User: The target is a DUF86 domain-containing protein from the Microgenomates group.

Target sequence: MLDRGMIDKRITKIQQELRYLEDFQDFTFDDVAKDYKTHHVVERIIEVVVGYAIDINQHLIVEQGKGNLPFDFKESFLLLEGLGIYPKEFAEKISKSVGLRNILVHGYTKLDEKKFYSSIKDCYRDYTQYCRYIIDYLKKTS

Starting minibinder: MTKQEARNIVMKVVIKAGLRIADEQGTPFPDVKNAKPFPEEVKKDIRKALALAKEYVGDPDIIDFLELLL

Predicted structure:
Amino acid sequence: MLDRGMIDKRITKIQQELRYLEDFQDFTFDDVAKDYKTHHVVERIIEVVVGYAIDINQHLIVEQGKGNLPFDFKESFLLLEGLGIYPKEFAEKISKSVGLRNILVHGYTKLDEKKFYSSIKDCYRDYTQYCRYIIDYLKKTS
Amino acid sequence: MTKQEARNIVMKVVIKAGLRIADEQGTPFPDVKNAKPFPEEVKKDIRKALALAKEYVGDPDIIDFLELLL
């Protein structure tokens, strides 16, 4: 059974983290890398956003999917296209934000996630749009 | 059973266990070693998934995760 409360909590957390990222939108990841404190803050924000999105993906695939379950995080983003949540082009784009590593056993490694974006603005844009797709899907399936 | 059927059984257990721990701990970074123990009936499902993972899946990260839940 789809747990809308679980999804809503995680969307709220993602949106909160994205608001923190707004302060850095004009920065490139090269700019961030030059300042240790800023680098740590931005890394943490992105790790949390991606982590909550993967939780949402896995829940939706388990409860709404009719096919195979994901083995890795990239696949979790790709399989949402099959649920009609977003188009193939978006699925392919946002899946590149995630490494092909399984974090269920060993926890997150910060380095894998930060390699996916050339700019903080692109990350902010894509995860803002991700949240909109999830919200719209939940309205259609009520 | 087919390899794909076994993989789906395994991944359903892995995903549901991970989500329960993450929700319980309020973080997308579950600390499996400090999670509350699962009920024995759930542990039976975890043991079945572990056996299937060893026979059909062979992914050491999945096997290690399932062992930590027991």
């Amino acid at each position: 059974m789809l747990d809308r409360g679980m999804i809503d909590k995680r969307i709220t957390k993602i949106q909160q983290e994205l608001r923190y990222l707004e302060d850095f939108q004009d920065f490139t990841f090269d700019d961030v890398a030059k300042d240790y404190k800023t680098h740590h803050v931005v890394e943490r924000i992105i790790e949390v956003v991606v982590g909550y999105a993967i939780d949402i993906n896995q829940h939706l695939i388990v409860e709404q999917g009719k096919g195979n379950l994901p083995f890795d995080f990239k696949e979790s983003f790709l399989l949402l296209e099959g649920l009609g949540i977003y188009p193939k082009e978006f699925a392919e784009k946002i899946s590149k934000s995630v490494g092909l590593r399984n974090i269920l056993v060993h926890g997150y490694t910060k380095l894998d996630e930060k390699k996916f974006y050339s700019s903080i603005k692109d990350c902010y844009r894509d995860y803002t749009q991700y949240c909109r797709y999830i919200i719209d899907y939940l309205k259609k399936t009520s | 059973m087919t390899k794909q059927e076994a993989r789906n059984i395994v991944m359903k257990v892995v995903i549901k266990a991970g989500l329960r721990i993450a929700d319980e701990q309020g973080t997308p970074f579950p600390d499996v070693k400090n999670a509350k123990p699962f009920p024995e009936e759930v542990k039976k499902d975890i043991r079945k998934a572990l056996a299937l993972a060893k026979e059909y899946v062979g992914d050491p990260d999945i096997i290690d995760f399932l062992e930590l839940l027991l």

Reply: All structures and outcomes here are computed predictions, with no experiment to confirm them.

User: What does lysine in place of Arg7 do in the binder's first helix?

Reply: It is predicted to be neutral. Lysine rests against the target's Phe71 as arginine does, and both offer a long, partly hydrocarbon side chain. The starting design remains the parent, the best design so far.

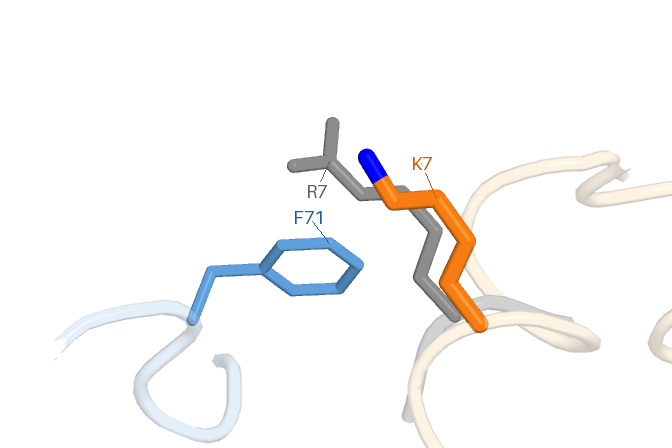
Lysine in place of binder Arg7 beside target Phe71, with the old side chain gray, the new one orange and target residues blue. In every panel, a dashed line is a polar contact in that particular model; only those that persist from model to model count as bonds in the text.

User: And glutamate in place of Ala22, further along that helix?

Reply: The mutant ranks far lower. Ala22 only grazes the target's Arg10 and Asp55, and with glutamate no reliable binding arrangement emerges. A longer, acidic side chain may be crowded there or repelled by Asp55.

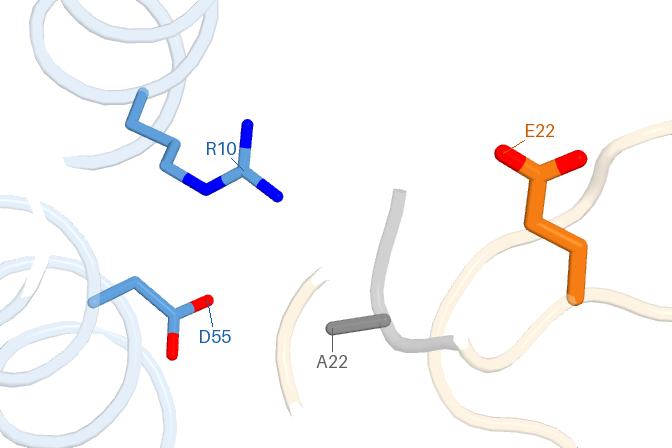
Glutamate in place of Ala22, overlaid on the parent's pose, with target Arg10 and Asp55.

User: What about arginine in place of Ile15, together with histidine in place of the loop residue Phe29?

Reply: The pair is computed to be strongly unfavorable. In the parent, Ile15 lies against the target's Gln58, Val62 and Pro70, and Phe29 against its Arg44, Glu47 and Val48. The mutant cannot be placed with confidence. Both hydrophobic contacts change at once, so neither mutation can be singled out.

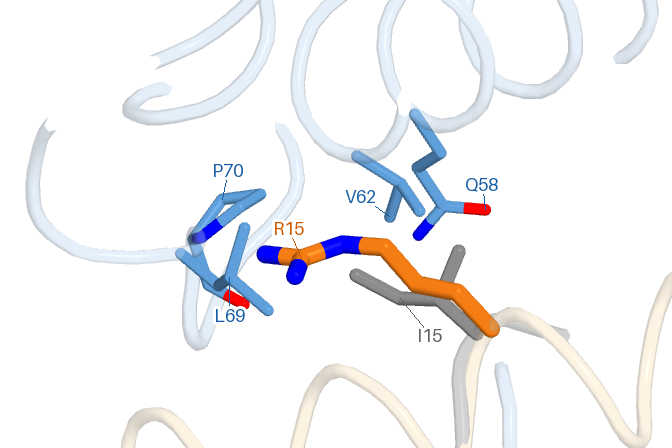
Arginine in place of Ile15, overlaid on the parent's pose, with target Gln58, Val62, Leu69 and Pro70.

User: How does phenylalanine in place of Val14 fare?

Reply: It ranks about level with the parent, which is retained. The ring keeps valine's contact with target Leu104 and also reaches Val105, but the binder's Lys12, Ile15 and Leu19 each lose a contact, perhaps offsetting the gain.

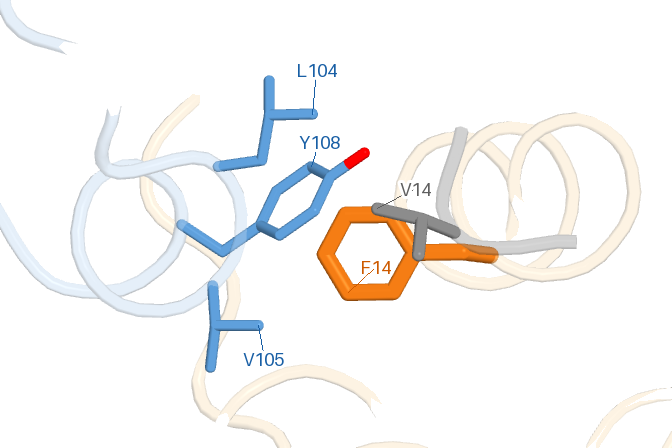
Phenylalanine in place of Val14, with target Leu104, Val105 and Tyr108.

User: Suppose we put glutamine in place of Leu19, in the first helix.

Reply: That is a much poorer predicted binder. Leucine nestles among the target's Met6, Asp55, Gln58 and His59, whereas the mutant has no dependable modelled position. A polar amide probably substitutes badly in such an enclosed spot.

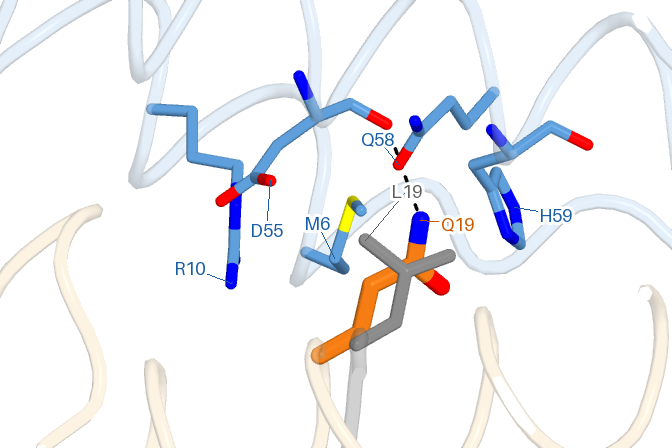
Glutamine in place of Leu19, with target Met6, Arg10, Asp55, Gln58 and His59.

User: What happens with glutamate in place of Phe29?

Reply: It underperforms in silico. Glutamate forms salt bridges with the target's Arg44 and Arg101, but sits near the like-charged Glu47 and gives up the ring's packing, including against Val48. The ion pairs apparently do not repay those costs.

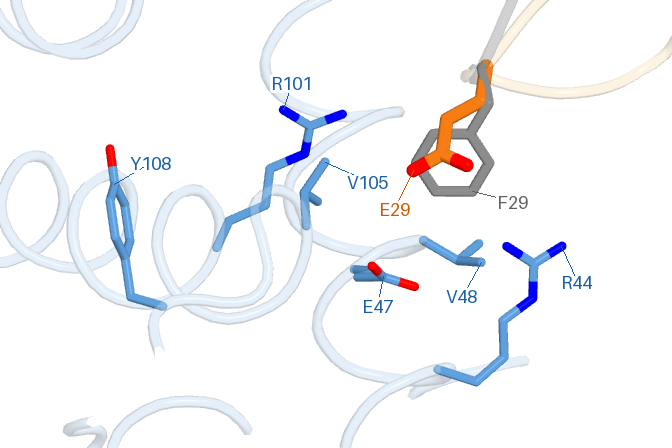
Glutamate in place of Phe29, with target Arg44, Glu47, Val48 and Arg101.

User: And the opposite charge, arginine in place of Phe29?

Reply: This also ranks lower. Arginine pairs with target Glu47, but comes close to the positive Arg101 and loses the contacts with Arg44 and Val48. Either charge meets a repelling neighbor on this mixed patch, which may be why an uncharged ring suits it.

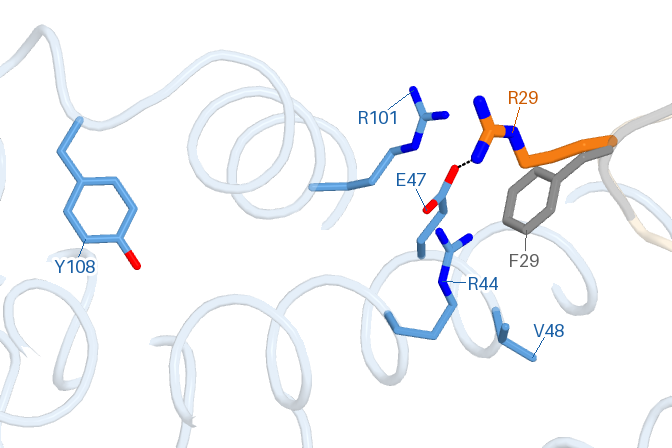
Arginine in place of Phe29, with target Arg44, Glu47, Val48 and Arg101.

User: In the same loop, what about aspartate in place of Gly26?

Reply: The mutation is predicted to be beneficial and is carried forward. Glycine merely brushes target Tyr52. Aspartate makes a salt bridge with target Lys13, and its backbone hydrogen bonds to Tyr52. These gains seem to outweigh the lost contact between binder Val14 and target Leu104.

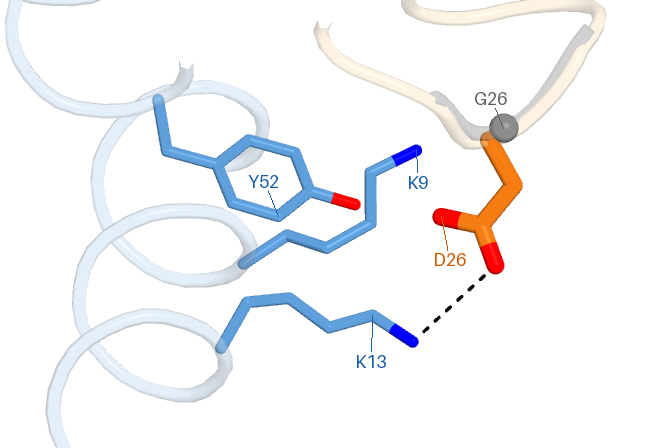
Aspartate in place of Gly26, with target Lys9, Lys13 and Tyr52.

User: How about arginine in place of Gly18, in the first helix?

Reply: It outperforms the parent in silico and replaces it. Glycine has no lasting contact with the target, while arginine reaches across to form a salt bridge with Asp55 and a hydrogen bond with Gln58. Arginine also generally suits a helix better, which may contribute.

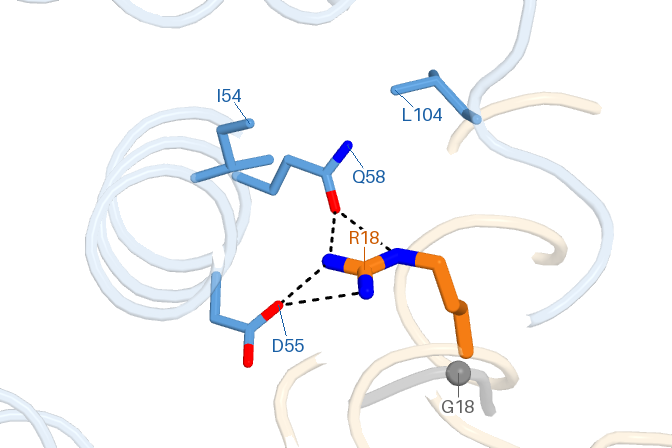
Arginine in place of Gly18, with target Ile54, Asp55, Gln58 and Leu104.

User: What does arginine in place of Lys16 change?

Reply: The ranking hardly moves, so lysine stays. Both residues lean on target Val62 and pair with Glu63, suggesting that either long, positive side chain serves. A few contacts lapse elsewhere without evident cost.

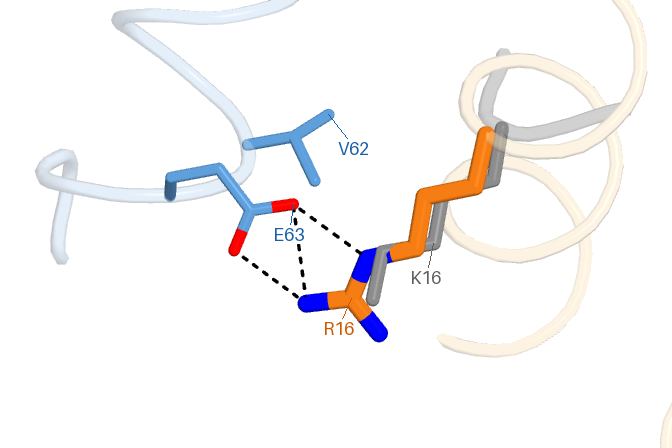
Arginine in place of Lys16, with target Val62 and Glu63.

User: How does glutamine in place of Leu19 behave in this parent?

Reply: It is computed to be unfavorable, though less severely than before. Glutamine touches target Met6 and hydrogen bonds to His59, but drops leucine's contacts with Asp55 and Gln58. The binder's Arg18 also loses its bond to target Gln58, and its Asp23 the bridge to Lys9. Both results suggest a need for hydrophobic filling here.

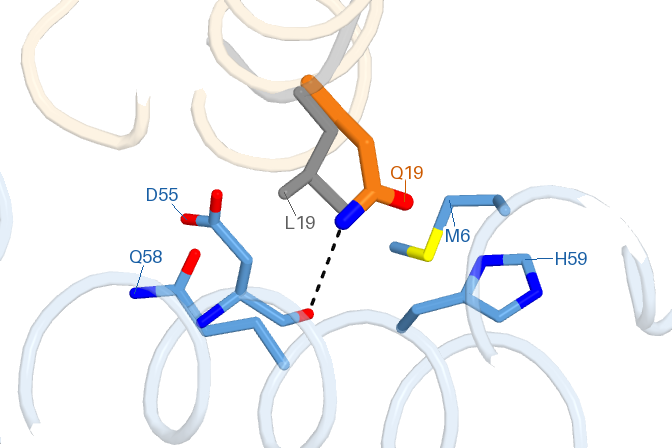
Glutamine in place of Leu19, with target Met6, Asp55, Gln58 and His59.

User: What about leucine in place of Arg7?

Reply: The predicted effect is neutral, and the parent is unchanged. Leucine meets target Phe71 just as arginine does, so positive charge appears dispensable here.

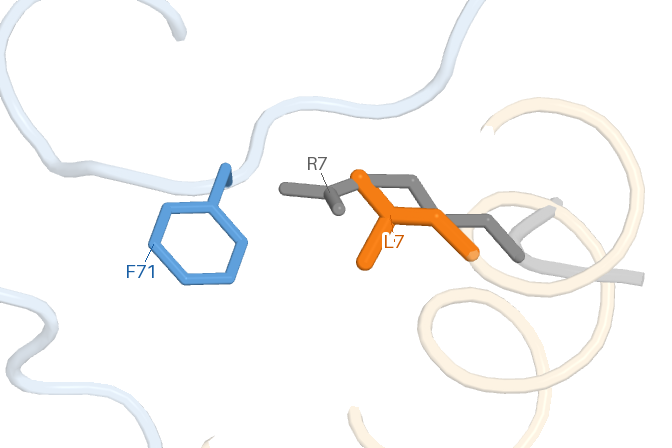
Leucine in place of Arg7, with target Phe71.

User: And aspartate in place of Met11, one helical turn along?

Reply: That mutant is a poorer predicted binder. Aspartate still touches the target's Leu69 and Phe71, but a short, charged group is probably a poor partner for these oily side chains. Among other shifts, binder Asn8 loses its hydrogen bond to the backbone of target Leu69.

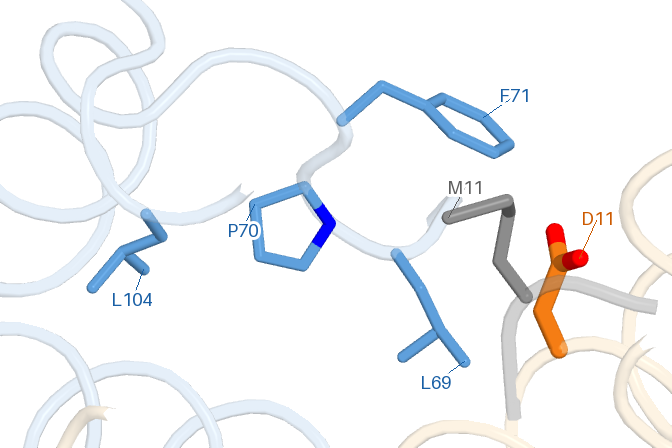
Aspartate in place of Met11, with target Leu69, Pro70, Phe71 and Leu104.

User: What if tryptophan in place of Asp23 comes with aspartate in place of Phe29?

Reply: Together they rank far lower. Tryptophan trades salt bridges with target Lys9 and Arg10 for a hydrogen bond to Asp3 and packing against Met6, Arg10, Asp55 and His59. Aspartate at 29 finds no stable partner, and the binder shifts on the target. Other replacements of Phe29 already hurt, so tryptophan's share is unclear.

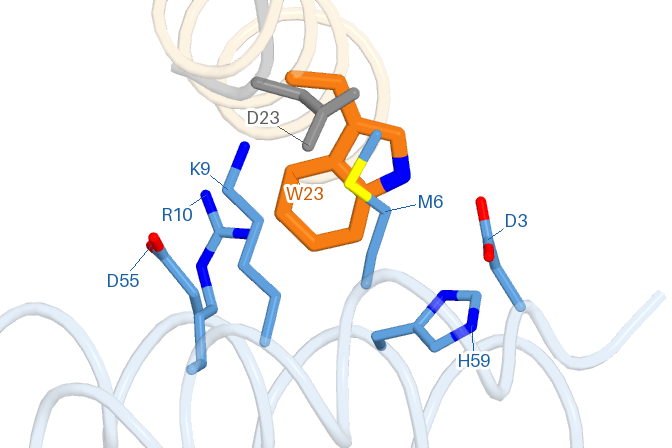
Tryptophan in place of Asp23, with target Asp3, Met6, Lys9, Arg10, Asp55 and His59.

User: How about lysine in place of Arg7 plus glutamate in place of Asp23?

Reply: This combination is computed to be favorable and becomes the parent. Lys7 no longer holds arginine's contact with target Phe71, while Glu23 keeps the salt bridges to target Lys9 and Arg10. Lysine alone was neutral in the starting design, so glutamate's longer reach may help, but no mutant isolates it and no new contact explains the gain.

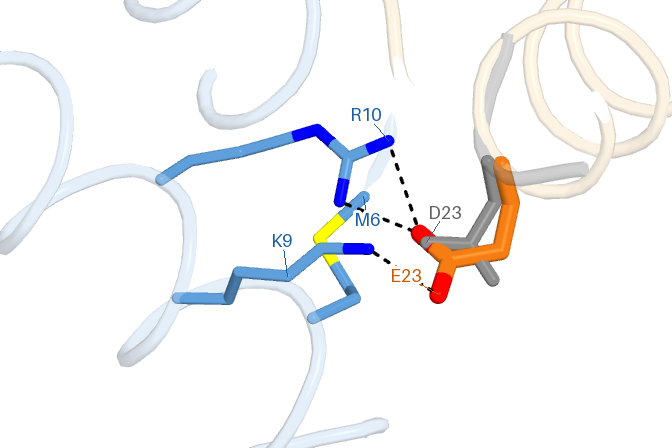
Glutamate in place of Asp23, with target Met6, Lys9 and Arg10.

User: What does serine in place of Asn8 do?

Reply: It is predicted to be deleterious. Asparagine hydrogen bonds to target Asn68 and to the backbone of Leu69. Serine only skims Leu69 and is probably too short to bridge to this loop, although binder Gln4 picks up a bond to Asn68.

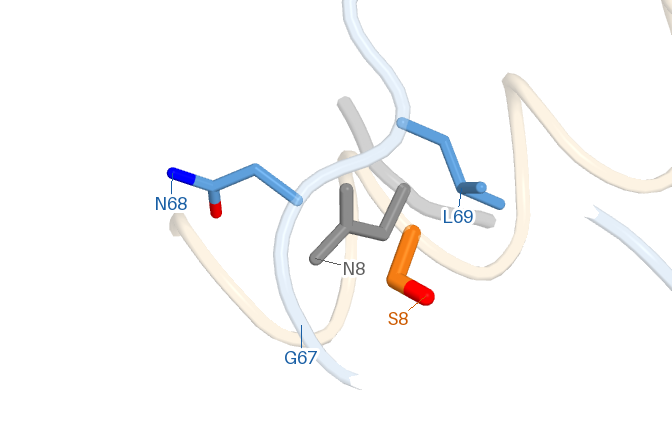
Serine in place of Asn8, with target Gly67, Asn68 and Leu69.

User: And aspartate in place of Glu23, with tyrosine in place of the loop residue Asp59?

Reply: The mutant underperforms in silico. Position 23 still pairs with target Lys9 and Arg10, and position 59 still touches target Phe71, so the contacts offer no explanation. The result fits a preference for glutamate, but tyrosine could equally be responsible.

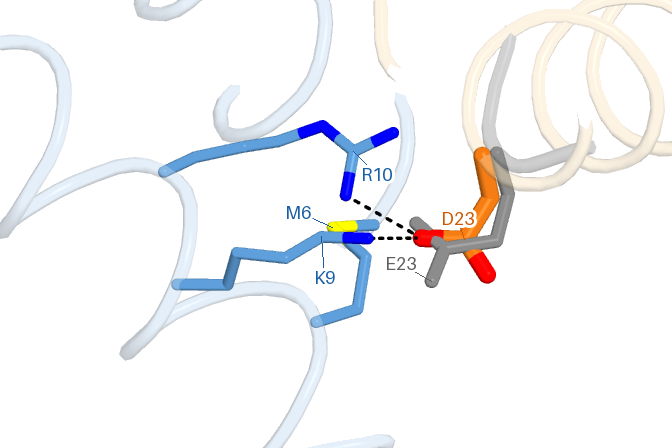
Aspartate in place of Glu23, with target Met6, Lys9 and Arg10.

User: What about leucine in place of Asn8 alongside tyrosine in place of Ala22?

Reply: The pair is predicted to be strongly deleterious, and no trustworthy complex emerges. Leucine cannot make asparagine's hydrogen bonds to target Asn68 and Leu69, and tyrosine may be too bulky beside target Arg10 and Asp55. Either or both could be the cause.

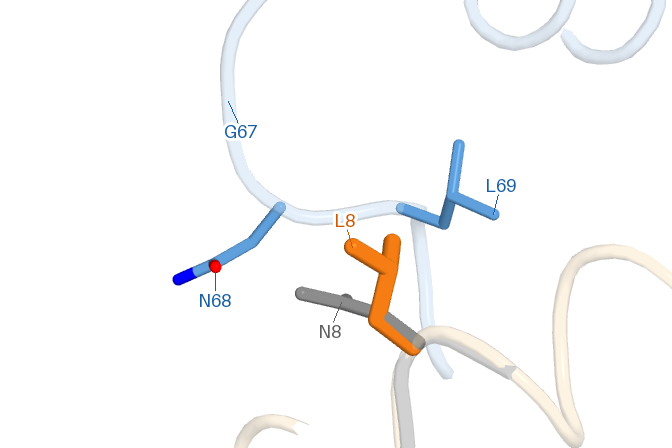
Leucine in place of Asn8, overlaid on the parent's pose, with target Gly67, Asn68 and Leu69.

User: How does valine in place of Ile15 fare?

Reply: It ranks far lower. Valine, one carbon smaller, keeps the contacts with target Gln58 and Val62 but misses Pro70. The binder's Lys12 also loses target Leu69, and its Val57 and Asp59 lose Phe71. Despite gains elsewhere, isoleucine's extra reach seems important for seating the binder against this target loop.

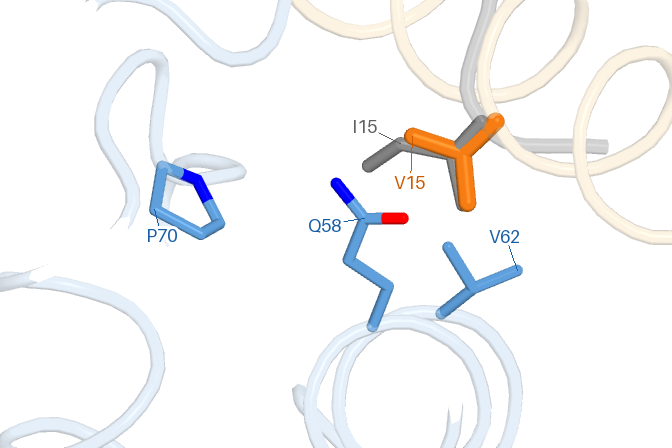
Valine in place of Ile15, with target Gln58, Val62 and Pro70.

User: Which design is best overall, and what does this target want?

Reply: The best carries Lys7, Arg18, Glu23 and Asp26. It ranks far above the starting design, with a confidently predicted interface.

Final sequence: MTKQEAKNIVMKVVIKARLRIAEEQDTPFPDVKNAKPFPEEVKKDIRKALALAKEYVGDPDIIDFLELLL

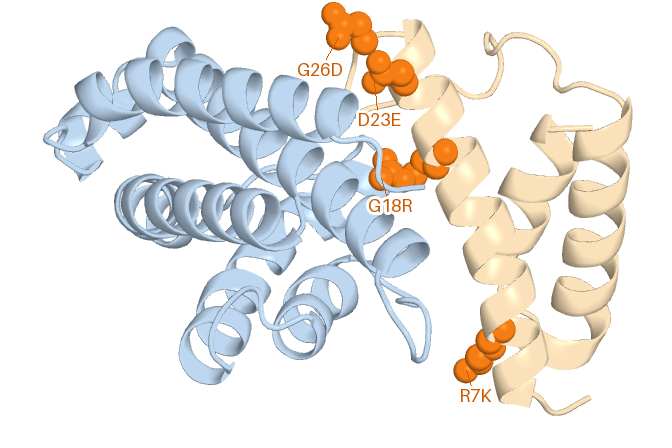
The final complex, with the target pale blue, the binder pale orange and side chains that differ from the start as orange spheres.

The predictions favor hydrophobic anchors in the binder's first helix and the following loop: Met11 against target Leu69 and Phe71, Ile15 against Val62 and Pro70, Leu19 between Met6 and His59, and Phe29 over Arg44, Glu47 and Val48.

Around these, they favor matched polar partners: binder Asn8 for the target's Asn68 and Leu69 backbone, Arg18 for Asp55 and Gln58, an acid at 23, possibly best as glutamate, for Lys9 and Arg10, and Asp26 for Lys9 and Lys13. Binder positions 7, 14 and 16 tolerate the alternatives tried.

The predictions argue against polar or charged replacements for the anchors, even ones that add salt bridges, against shortening Ile15 or Asn8, and probably against anything large or acidic at position 22.